Biochemist: The target is a cyanobacterial AlgX/AlgJ SGNH hydrolase-like domain-containing protein, possibly just one domain of it: MLFISPSHATQWETIRATGKWSTFEKWKREVVKITPILDFSGYNSITTEPIHNDMENYRDNSHYTPKVGNLILNKLLSYKEEEVPEDFGILISQENIESHLAKIRQDREVWAKNNPDEVKLVKEIKQKHDASRAEKNQ

The starting minibinder is: MISDRFVEGIELAIADLESEDEDYPEGMTMEEVFEQRMEESLDKLKEVVEEAKKNKDNPLDEFVEIQSPFIDIVVIRRRR

Predicted starting complex, target first:
Amino acid sequence: MLFISPSHATQWETIRATGKWSTFEKWKREVVKITPILDFSGYNSITTEPIHNDMENYRDNSHYTPKVGNLILNKLLSYKEEEVPEDFGILISQENIESHLAKIRQDREVWAKNNPDEVKLVKEIKQKHDASRAEKNQ
Amino acid sequence: MISDRFVEGIELAIADLESEDEDYPEGMTMEEVFEQRMEESLDKLKEVVEEAKKNKDNPLDEFVEIQSPFIDIVVIRRRR
């Protein structure tokens, strides 16, 4: 049983900020040529939890809590699925990959409109990173 | 603070996505190293899927991560 992990939405925004978004979509297309898979990555009630001190779902942008780990297992095992958010874990395959990617693109636009400070945070970190790298190379 | 952990995590993700910590074989660009890392993750996935086809009876015994430059694929494998 296989799944793509649910990093925080700022991880997806980081992929976008580094110019790798289209390559990320290509990678998912290649994954589904190999096998159908549960995709927990994307924009849903779990991955879009606003950044704040008492987060239930995440410890940082790439590390989810044991609560989220249990939701993943419940989905994978078809156990207490009524407790798993309906938008968490989408089975993807060659048949639905293009509609899946299109929905993620739409969901990113909604998330970015509703979370401008998190979009700005990623952008500012990327700009600082680029400035630091350019200084070292000169 | 939770916000500090997000800042640090995002900085590490940028470095990883831009392949800053990889050894570069002579004549390879950052973009070429990134593509190689992506292809290696797909090759590893193929291996895991083929192994799983041989061992169908109990899928919940073991946890394995396939790392990619984007996000991990997690595999739960059967133990005997």

Structural biologist: Every structure and binding outcome here is a computational prediction, with no assay behind it.

Biochemist: Say what the binder mutation I10→D does to the interaction with the target.

Structural biologist: It is predicted to loosen it. I10, in the binder's first helix, rests against target N61 and I125. Aspartate hydrogen-bonds to target T10 and N61 but leaves I125. The new bonds probably cannot repay the cost of burying a charge and losing a hydrophobic contact. The starting sequence remains the working design.

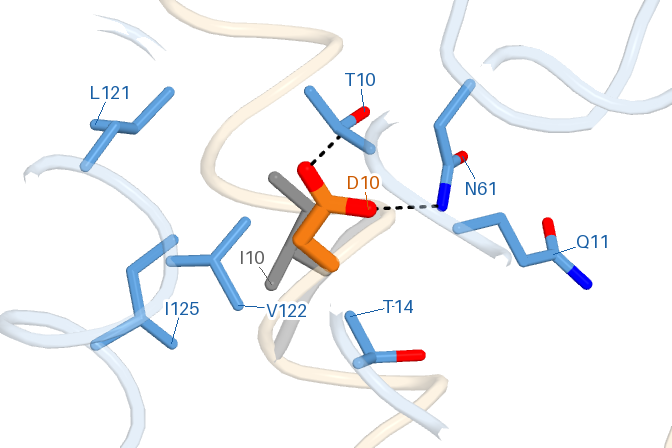
I10→D near target T10, N61 and I125, with the old side chain gray, the new one orange and target residues blue. The close-ups each come from a single predicted structure, whose polar contacts are dashed; some don't hold up in repeat predictions, and the text doesn't count them.

Biochemist: Describe how the E18→L variant binds compared with the working design.

Structural biologist: It binds more tightly in the model. The first-helix glutamate forms salt bridges with target K126 and R133, but also sits near the negative D130. Leucine keeps only the contact with target T18. Relief from that repulsion, and from stripping water off a charge, may outweigh the lost bridges. L18 joins the working design.

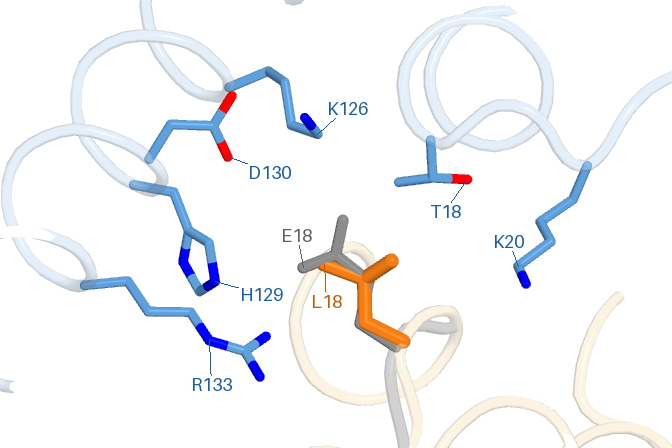
E18→L with target T18, K126, D130 and R133.

Biochemist: Tell me if D72→R/V74→E compromises binding.

Structural biologist: Yes, predicted binding suffers. Loop residue 72 and strand residue 74 keep their backbone pairing with target S5 and F3, and add hydrogen bonds to target S62 and Y64, respectively. Between them, however, binder I73 loses target V31 and I37. The polar gains may come at the expense of hydrophobic packing, and the pair is dropped.

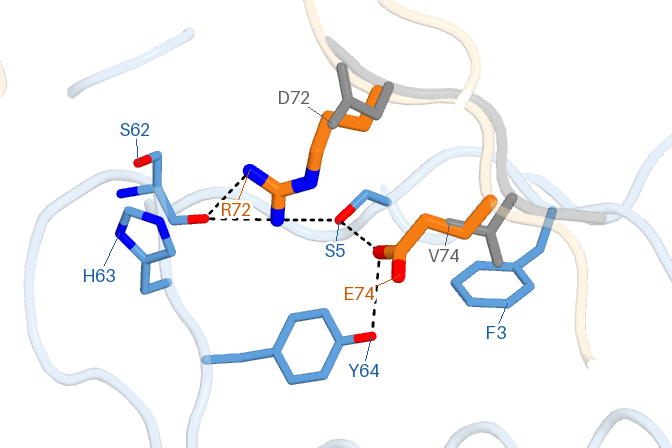
D72→R/V74→E with target F3, S5, S62 and Y64.

Biochemist: How does I10→P/L45→P change affinity?

Structural biologist: It is expected to lower it sharply, and no reliable bound arrangement emerges. In the working design, I10 meets target N61 and I125, while second-helix L45 lies against target L2, V31, I34 and T35. Proline cannot donate a backbone hydrogen bond, so placing one in each helix plausibly distorts both surfaces. Neither is kept.

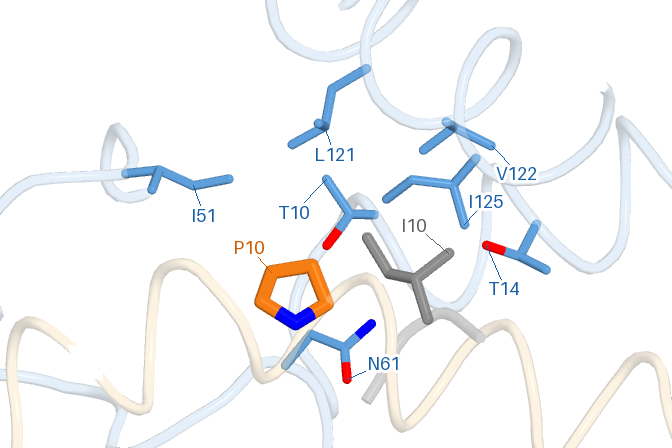
I10→P with target N61, L121 and I125.

Biochemist: If we swap in S41→E/S68→N, does the binder hold on any differently?

Structural biologist: Yes, its modelled hold is far weaker. Both serines meet target W27, second-helix S41 through a hydrogen bond and loop S68 through packing. Neither replacement keeps a lasting target contact, and a new salt bridge from binder E35 to target K26 does not compensate. Space around the tryptophan may be tight. The serines stay.

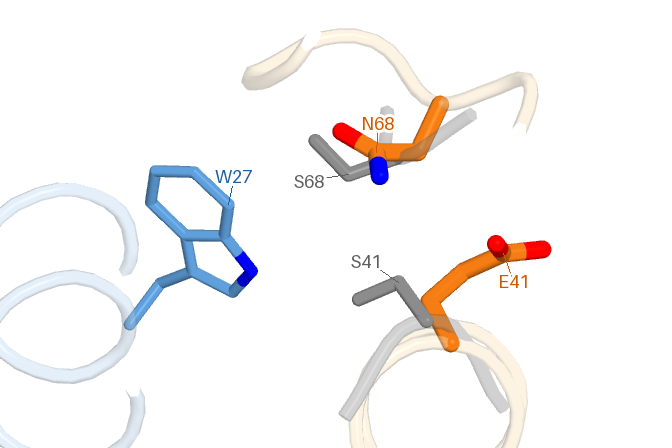
S41→E/S68→N around target W27.

Biochemist: What does M30→P do to the interaction?

Structural biologist: Nothing notable; the predicted interaction holds. M30 only grazes target R133, and proline makes no consistent contact. The position is peripheral and early in the second helix, where proline is generally easier to accommodate. The working design keeps methionine.

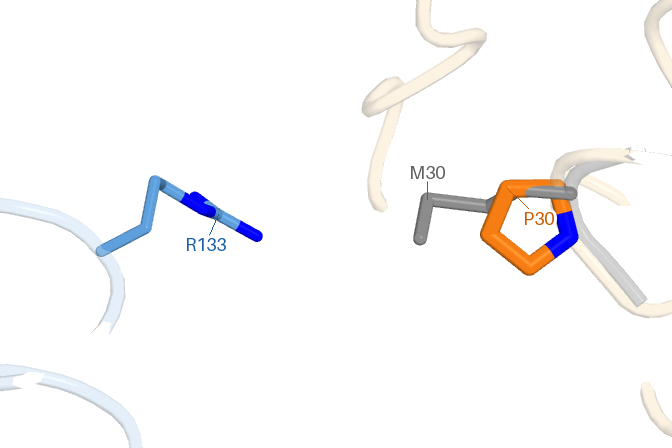
M30→P with target R133.

Biochemist: How does the D61→I/V75→A variant compare with the working design?

Structural biologist: It is predicted to bind more tightly. Position 61, in the binder's first strand, has no persistent target contact in either form. On the second strand, alanine touches target L2 as valine does, while binder I71 gains target F24. A smaller side chain might let the strand settle better, but the contacts do not reveal which mutation helps. Both are carried forward.

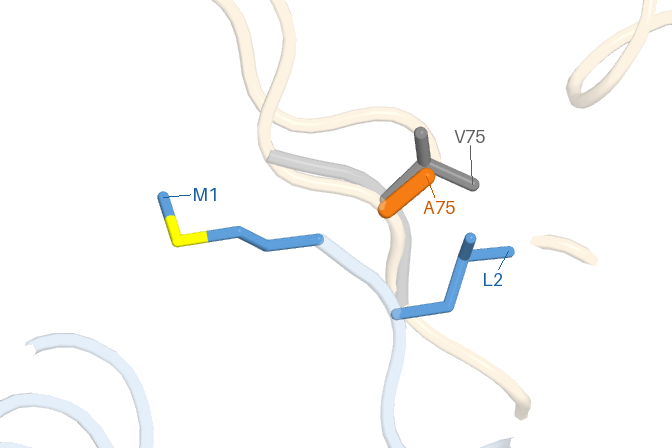
V75→A beside target M1 and L2.

Biochemist: Does I14→L/I71→Y compromise binding?

Structural biologist: Yes, severely, according to the prediction. In the first helix, leucine trades target T18 for T14. In the loop, I71 nestles among target I4, S5, S7, W12, F24 and W27, whereas tyrosine retains only I4 and W12. Binder I73 also loses target V31 and I37. The bulky ring may displace this stretch, though L14 could share the blame. Both isoleucines stay.

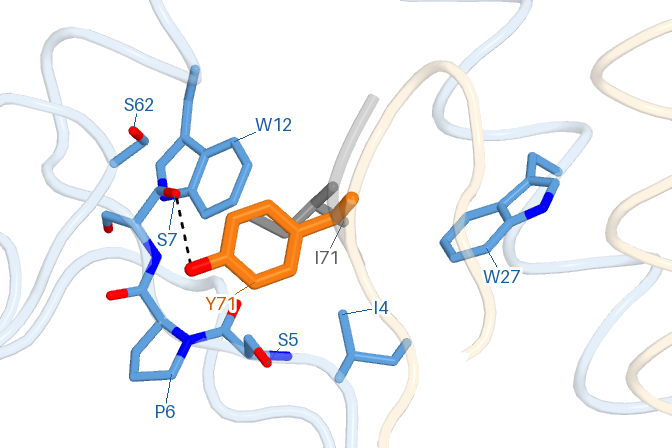
I71→Y among target I4, S5, W12 and W27.

Biochemist: How does A75→L/I76→V change affinity?

Structural biologist: It probably lowers it, going by the model. Both strand positions keep their partners: 75 touches target L2, and 76 pairs with the backbone of target M1. Valine's packing shifts from target M1 to F3 and L76. These contacts do not clearly explain the decline, and the pair is set aside.

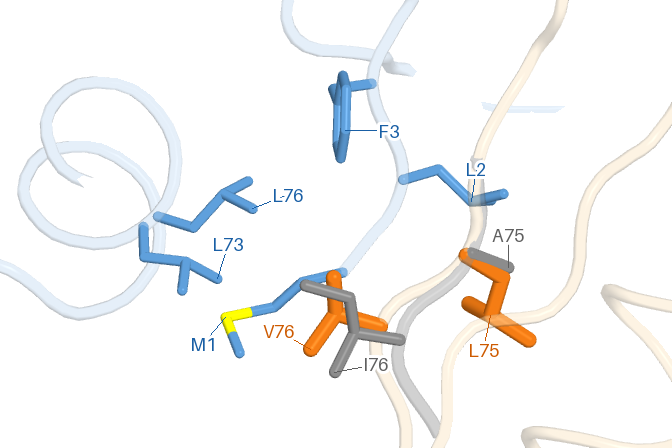
A75→L/I76→V with target M1, L2, F3 and L76.

Biochemist: With I14→T/F34→Y swapped in, does the binder hold on differently?

Structural biologist: Yes, it is predicted to lose much of its hold. Threonine keeps target K126 and H129 but gives up T18 and I125. In the second helix, tyrosine keeps target K20 but loses T23. The salt bridge from binder E20 to target R133 also disappears. Both mutations add hydroxyls where nonpolar surfaces seem to fit better, and neither is kept.

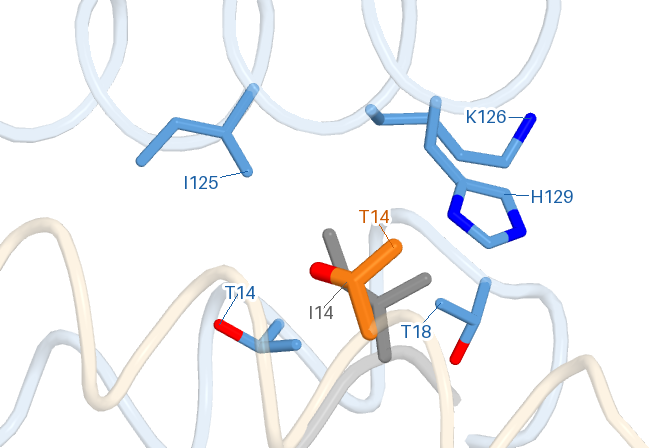
I14→T with target T18, I125, K126 and H129.

Biochemist: Say what M1→E/F70→L does to the interaction.

Structural biologist: It greatly loosens the computed interaction. Binder residue 1 just brushes target N53 either way. Loop F70, however, lies against target I15, T23, F24 and W27, with its backbone hydrogen-bonded to Q11, and leucine sustains none of this. Losing the aromatic ring is the likelier cause, although this step does not isolate it. The working design is unchanged.

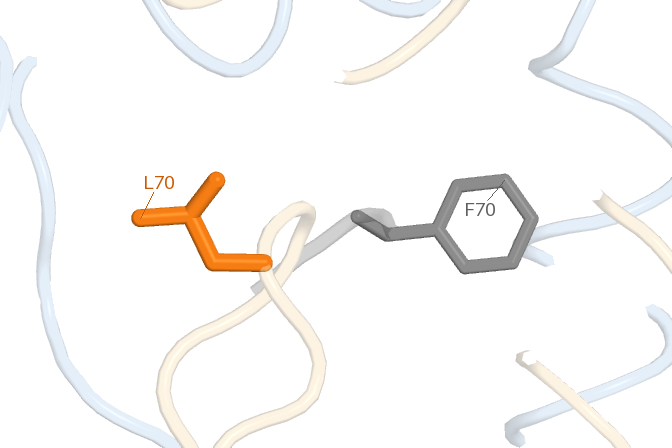
F70→L, with the old binder overlaid on the new pose and no target residue near enough to draw.

Biochemist: Describe how S68→A/A75→Y binds relative to the working design.

Structural biologist: Far more weakly, in the prediction. Alanine at 68 hardly reaches target W27, and binder F70 loses target T23 and W27. Tyrosine at 75 still touches target L2. Its bulk might shift the strand and adjoining loop, or the loop might need the serine hydroxyl. Both mutations are dropped.

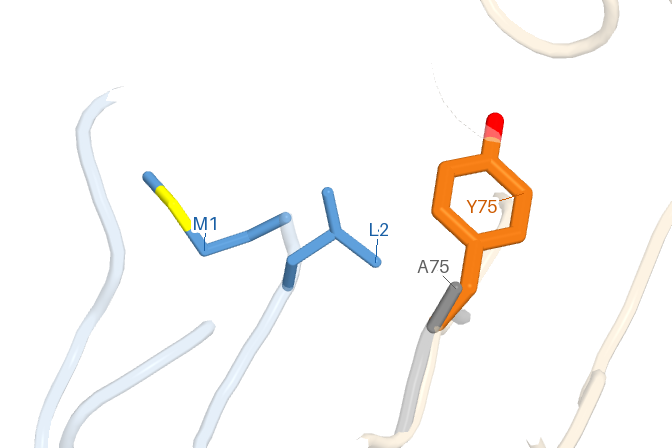
A75→Y beside target M1 and L2.

Biochemist: Tell me if K46→R compromises binding.

Structural biologist: No, predicted binding is intact and about the same. Either side chain leans from the second helix onto target I34, presumably through its long hydrocarbon stem, and the charge is preserved. Lysine stays.

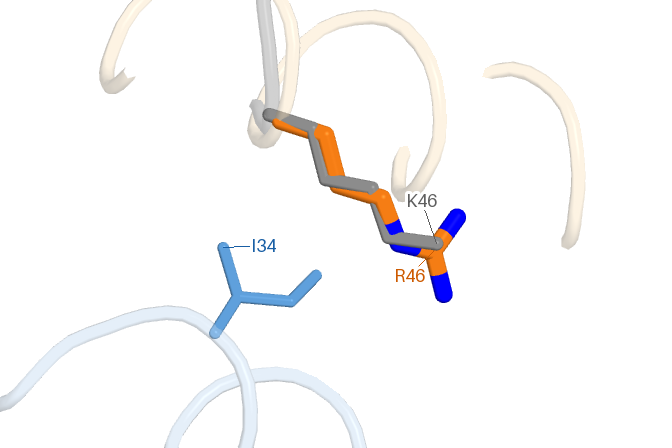
K46→R next to target I34.

Biochemist: How does D72→E change affinity?

Structural biologist: The prediction leaves it essentially unchanged. This loop residue bonds to target S5 through its backbone, which a longer acidic side chain need not disturb. Binder I10 loses a contact with target L121 at no evident cost. Aspartate remains.

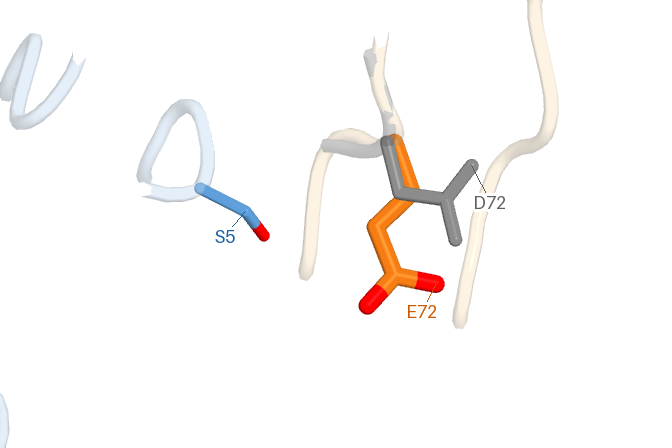
D72→E next to target S5.

Biochemist: If we swap in L18→F/M38→G, does the hold change?

Structural biologist: Yes, the modelled hold weakens greatly. Phenylalanine keeps target T18 and adds K126 and H129. But second-helix M38 covers target T23 and W27, whereas glycine scarcely reaches W27. Glycine may leave a gap and destabilize the helix, though harm from phenylalanine cannot be excluded. Neither is adopted.

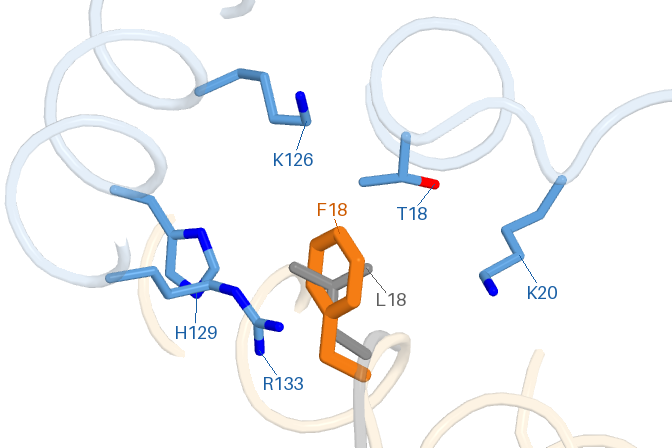
L18→F with target T18, K126 and H129.

Biochemist: What does M38→V/A52→M do to the interaction?

Structural biologist: It tightens the predicted interaction. Valine only skims target T23 and W27, and binder I71 loses target F24. Farther along the second helix, methionine at 52 reaches target M1 and L2, where alanine has no stable contact. That new hydrophobic patch plausibly outweighs the losses, although neither mutation appears alone. Both enter the working design.

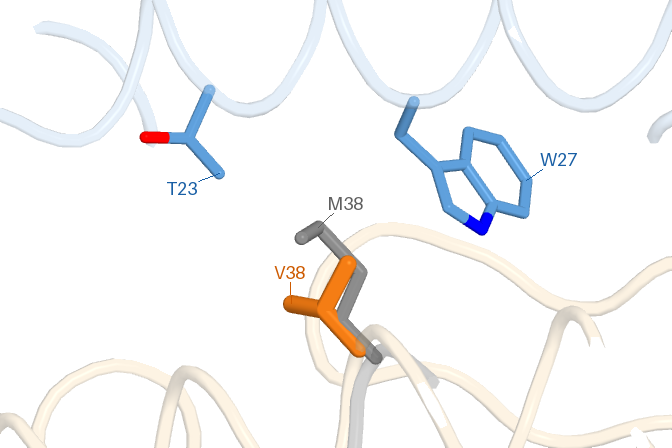
M38→V with target T23 and W27.

Biochemist: How does the I71→T/R80→Q variant bind by comparison?

Structural biologist: About as well as the working design, the model suggests. Threonine keeps target W12 and W27 and hydrogen-bonds to the backbone of target S5, perhaps offsetting lost packing against I4 and S7. Binder residue 80, at the chain's end, has no regular partner either way. Neither mutation is retained.

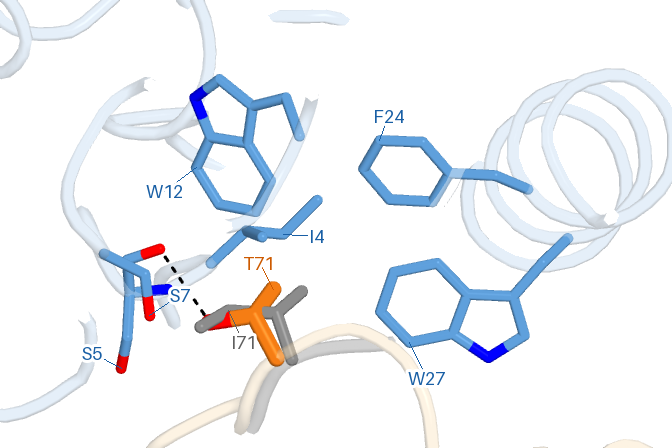
I71→T among target S5, W12 and W27.

Biochemist: Does K46→R/I71→T compromise binding?

Structural biologist: No, computed binding stays about level. Arginine preserves the contact with target I34, and threonine again exchanges some packing for a bond to target S5. Binder F63 picks up target L73 without apparent benefit. This agrees with the earlier steps containing these mutations, and the working design stands.

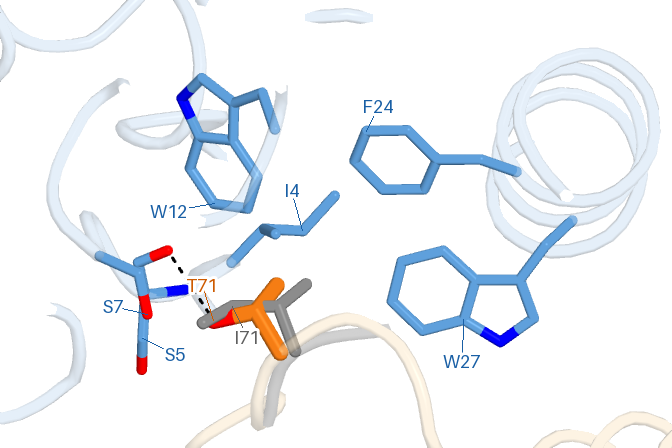
I71→T with target I4, S5, S7, W12 and W27.

Biochemist: How does L45→I/F70→S change affinity?

Structural biologist: It is expected to lower it substantially. Isoleucine at 45 keeps target I34 and gains W27 but loses V31 and T35. Serine at 70 forfeits all the phenylalanine's contacts, and binder S68 slips off target W27. As with leucine at 70, the missing ring is the natural suspect, but it again comes with another mutation. Both are discarded.

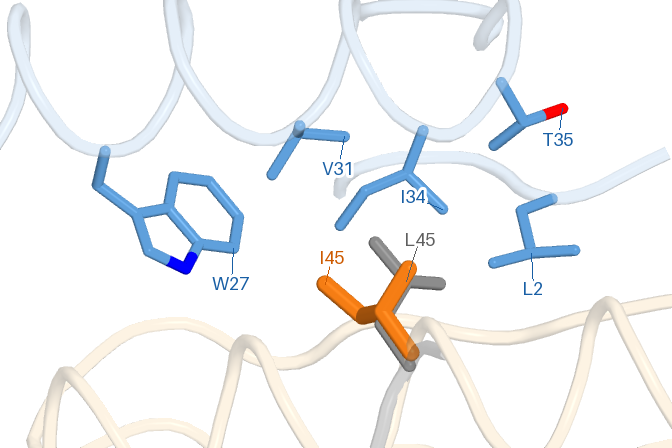
L45→I with target W27, V31, I34 and T35.

Biochemist: Which design comes out best overall?

Structural biologist: The one carrying E18→L/M38→V/A52→M/D61→I/V75→A. It is predicted to bind far better than the start, with a confidently modelled interface. Its sequence is: MISDRFVEGIELAIADLLSEDEDYPEGMTMEEVFEQRVEESLDKLKEVVEEMKKNKDNPLIEFVEIQSPFIDIVAIRRRR

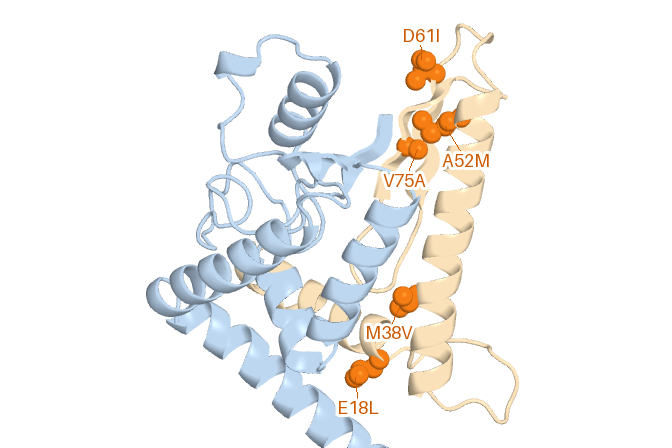
The final complex, with the target pale blue, the binder pale orange and side chains that differ from the start as orange spheres.

Biochemist: So what does this target want from a binder?

Structural biologist: The predictions favor hydrophobic packing around target W27, alongside backbone pairing from binder residues 72, 74 and 76 to target S5, F3 and M1. On the binder, that means aromatic F70, aliphatic L42, L45 and I73, and small serines at 41 and 68. Nonpolar I10 and I14 cover target I125, and F34 covers target K20 and T23. Leucine is favored over glutamate at binder position 18, despite the lost salt bridges. Alanine at 75 and methionine at 52 belong to favorable pairs, with I61 and V38 respectively. There is latitude for proline at 30, arginine at 46, threonine at 71 and glutamate at 72.

The predictions disfavor aspartate at binder position 10. On the evidence of paired mutations only, they also argue against prolines at 10 and 45, glycine at 38, bulky residues at 71 or 75, arginine at 72 with glutamate at 74, and removing the ring at 70.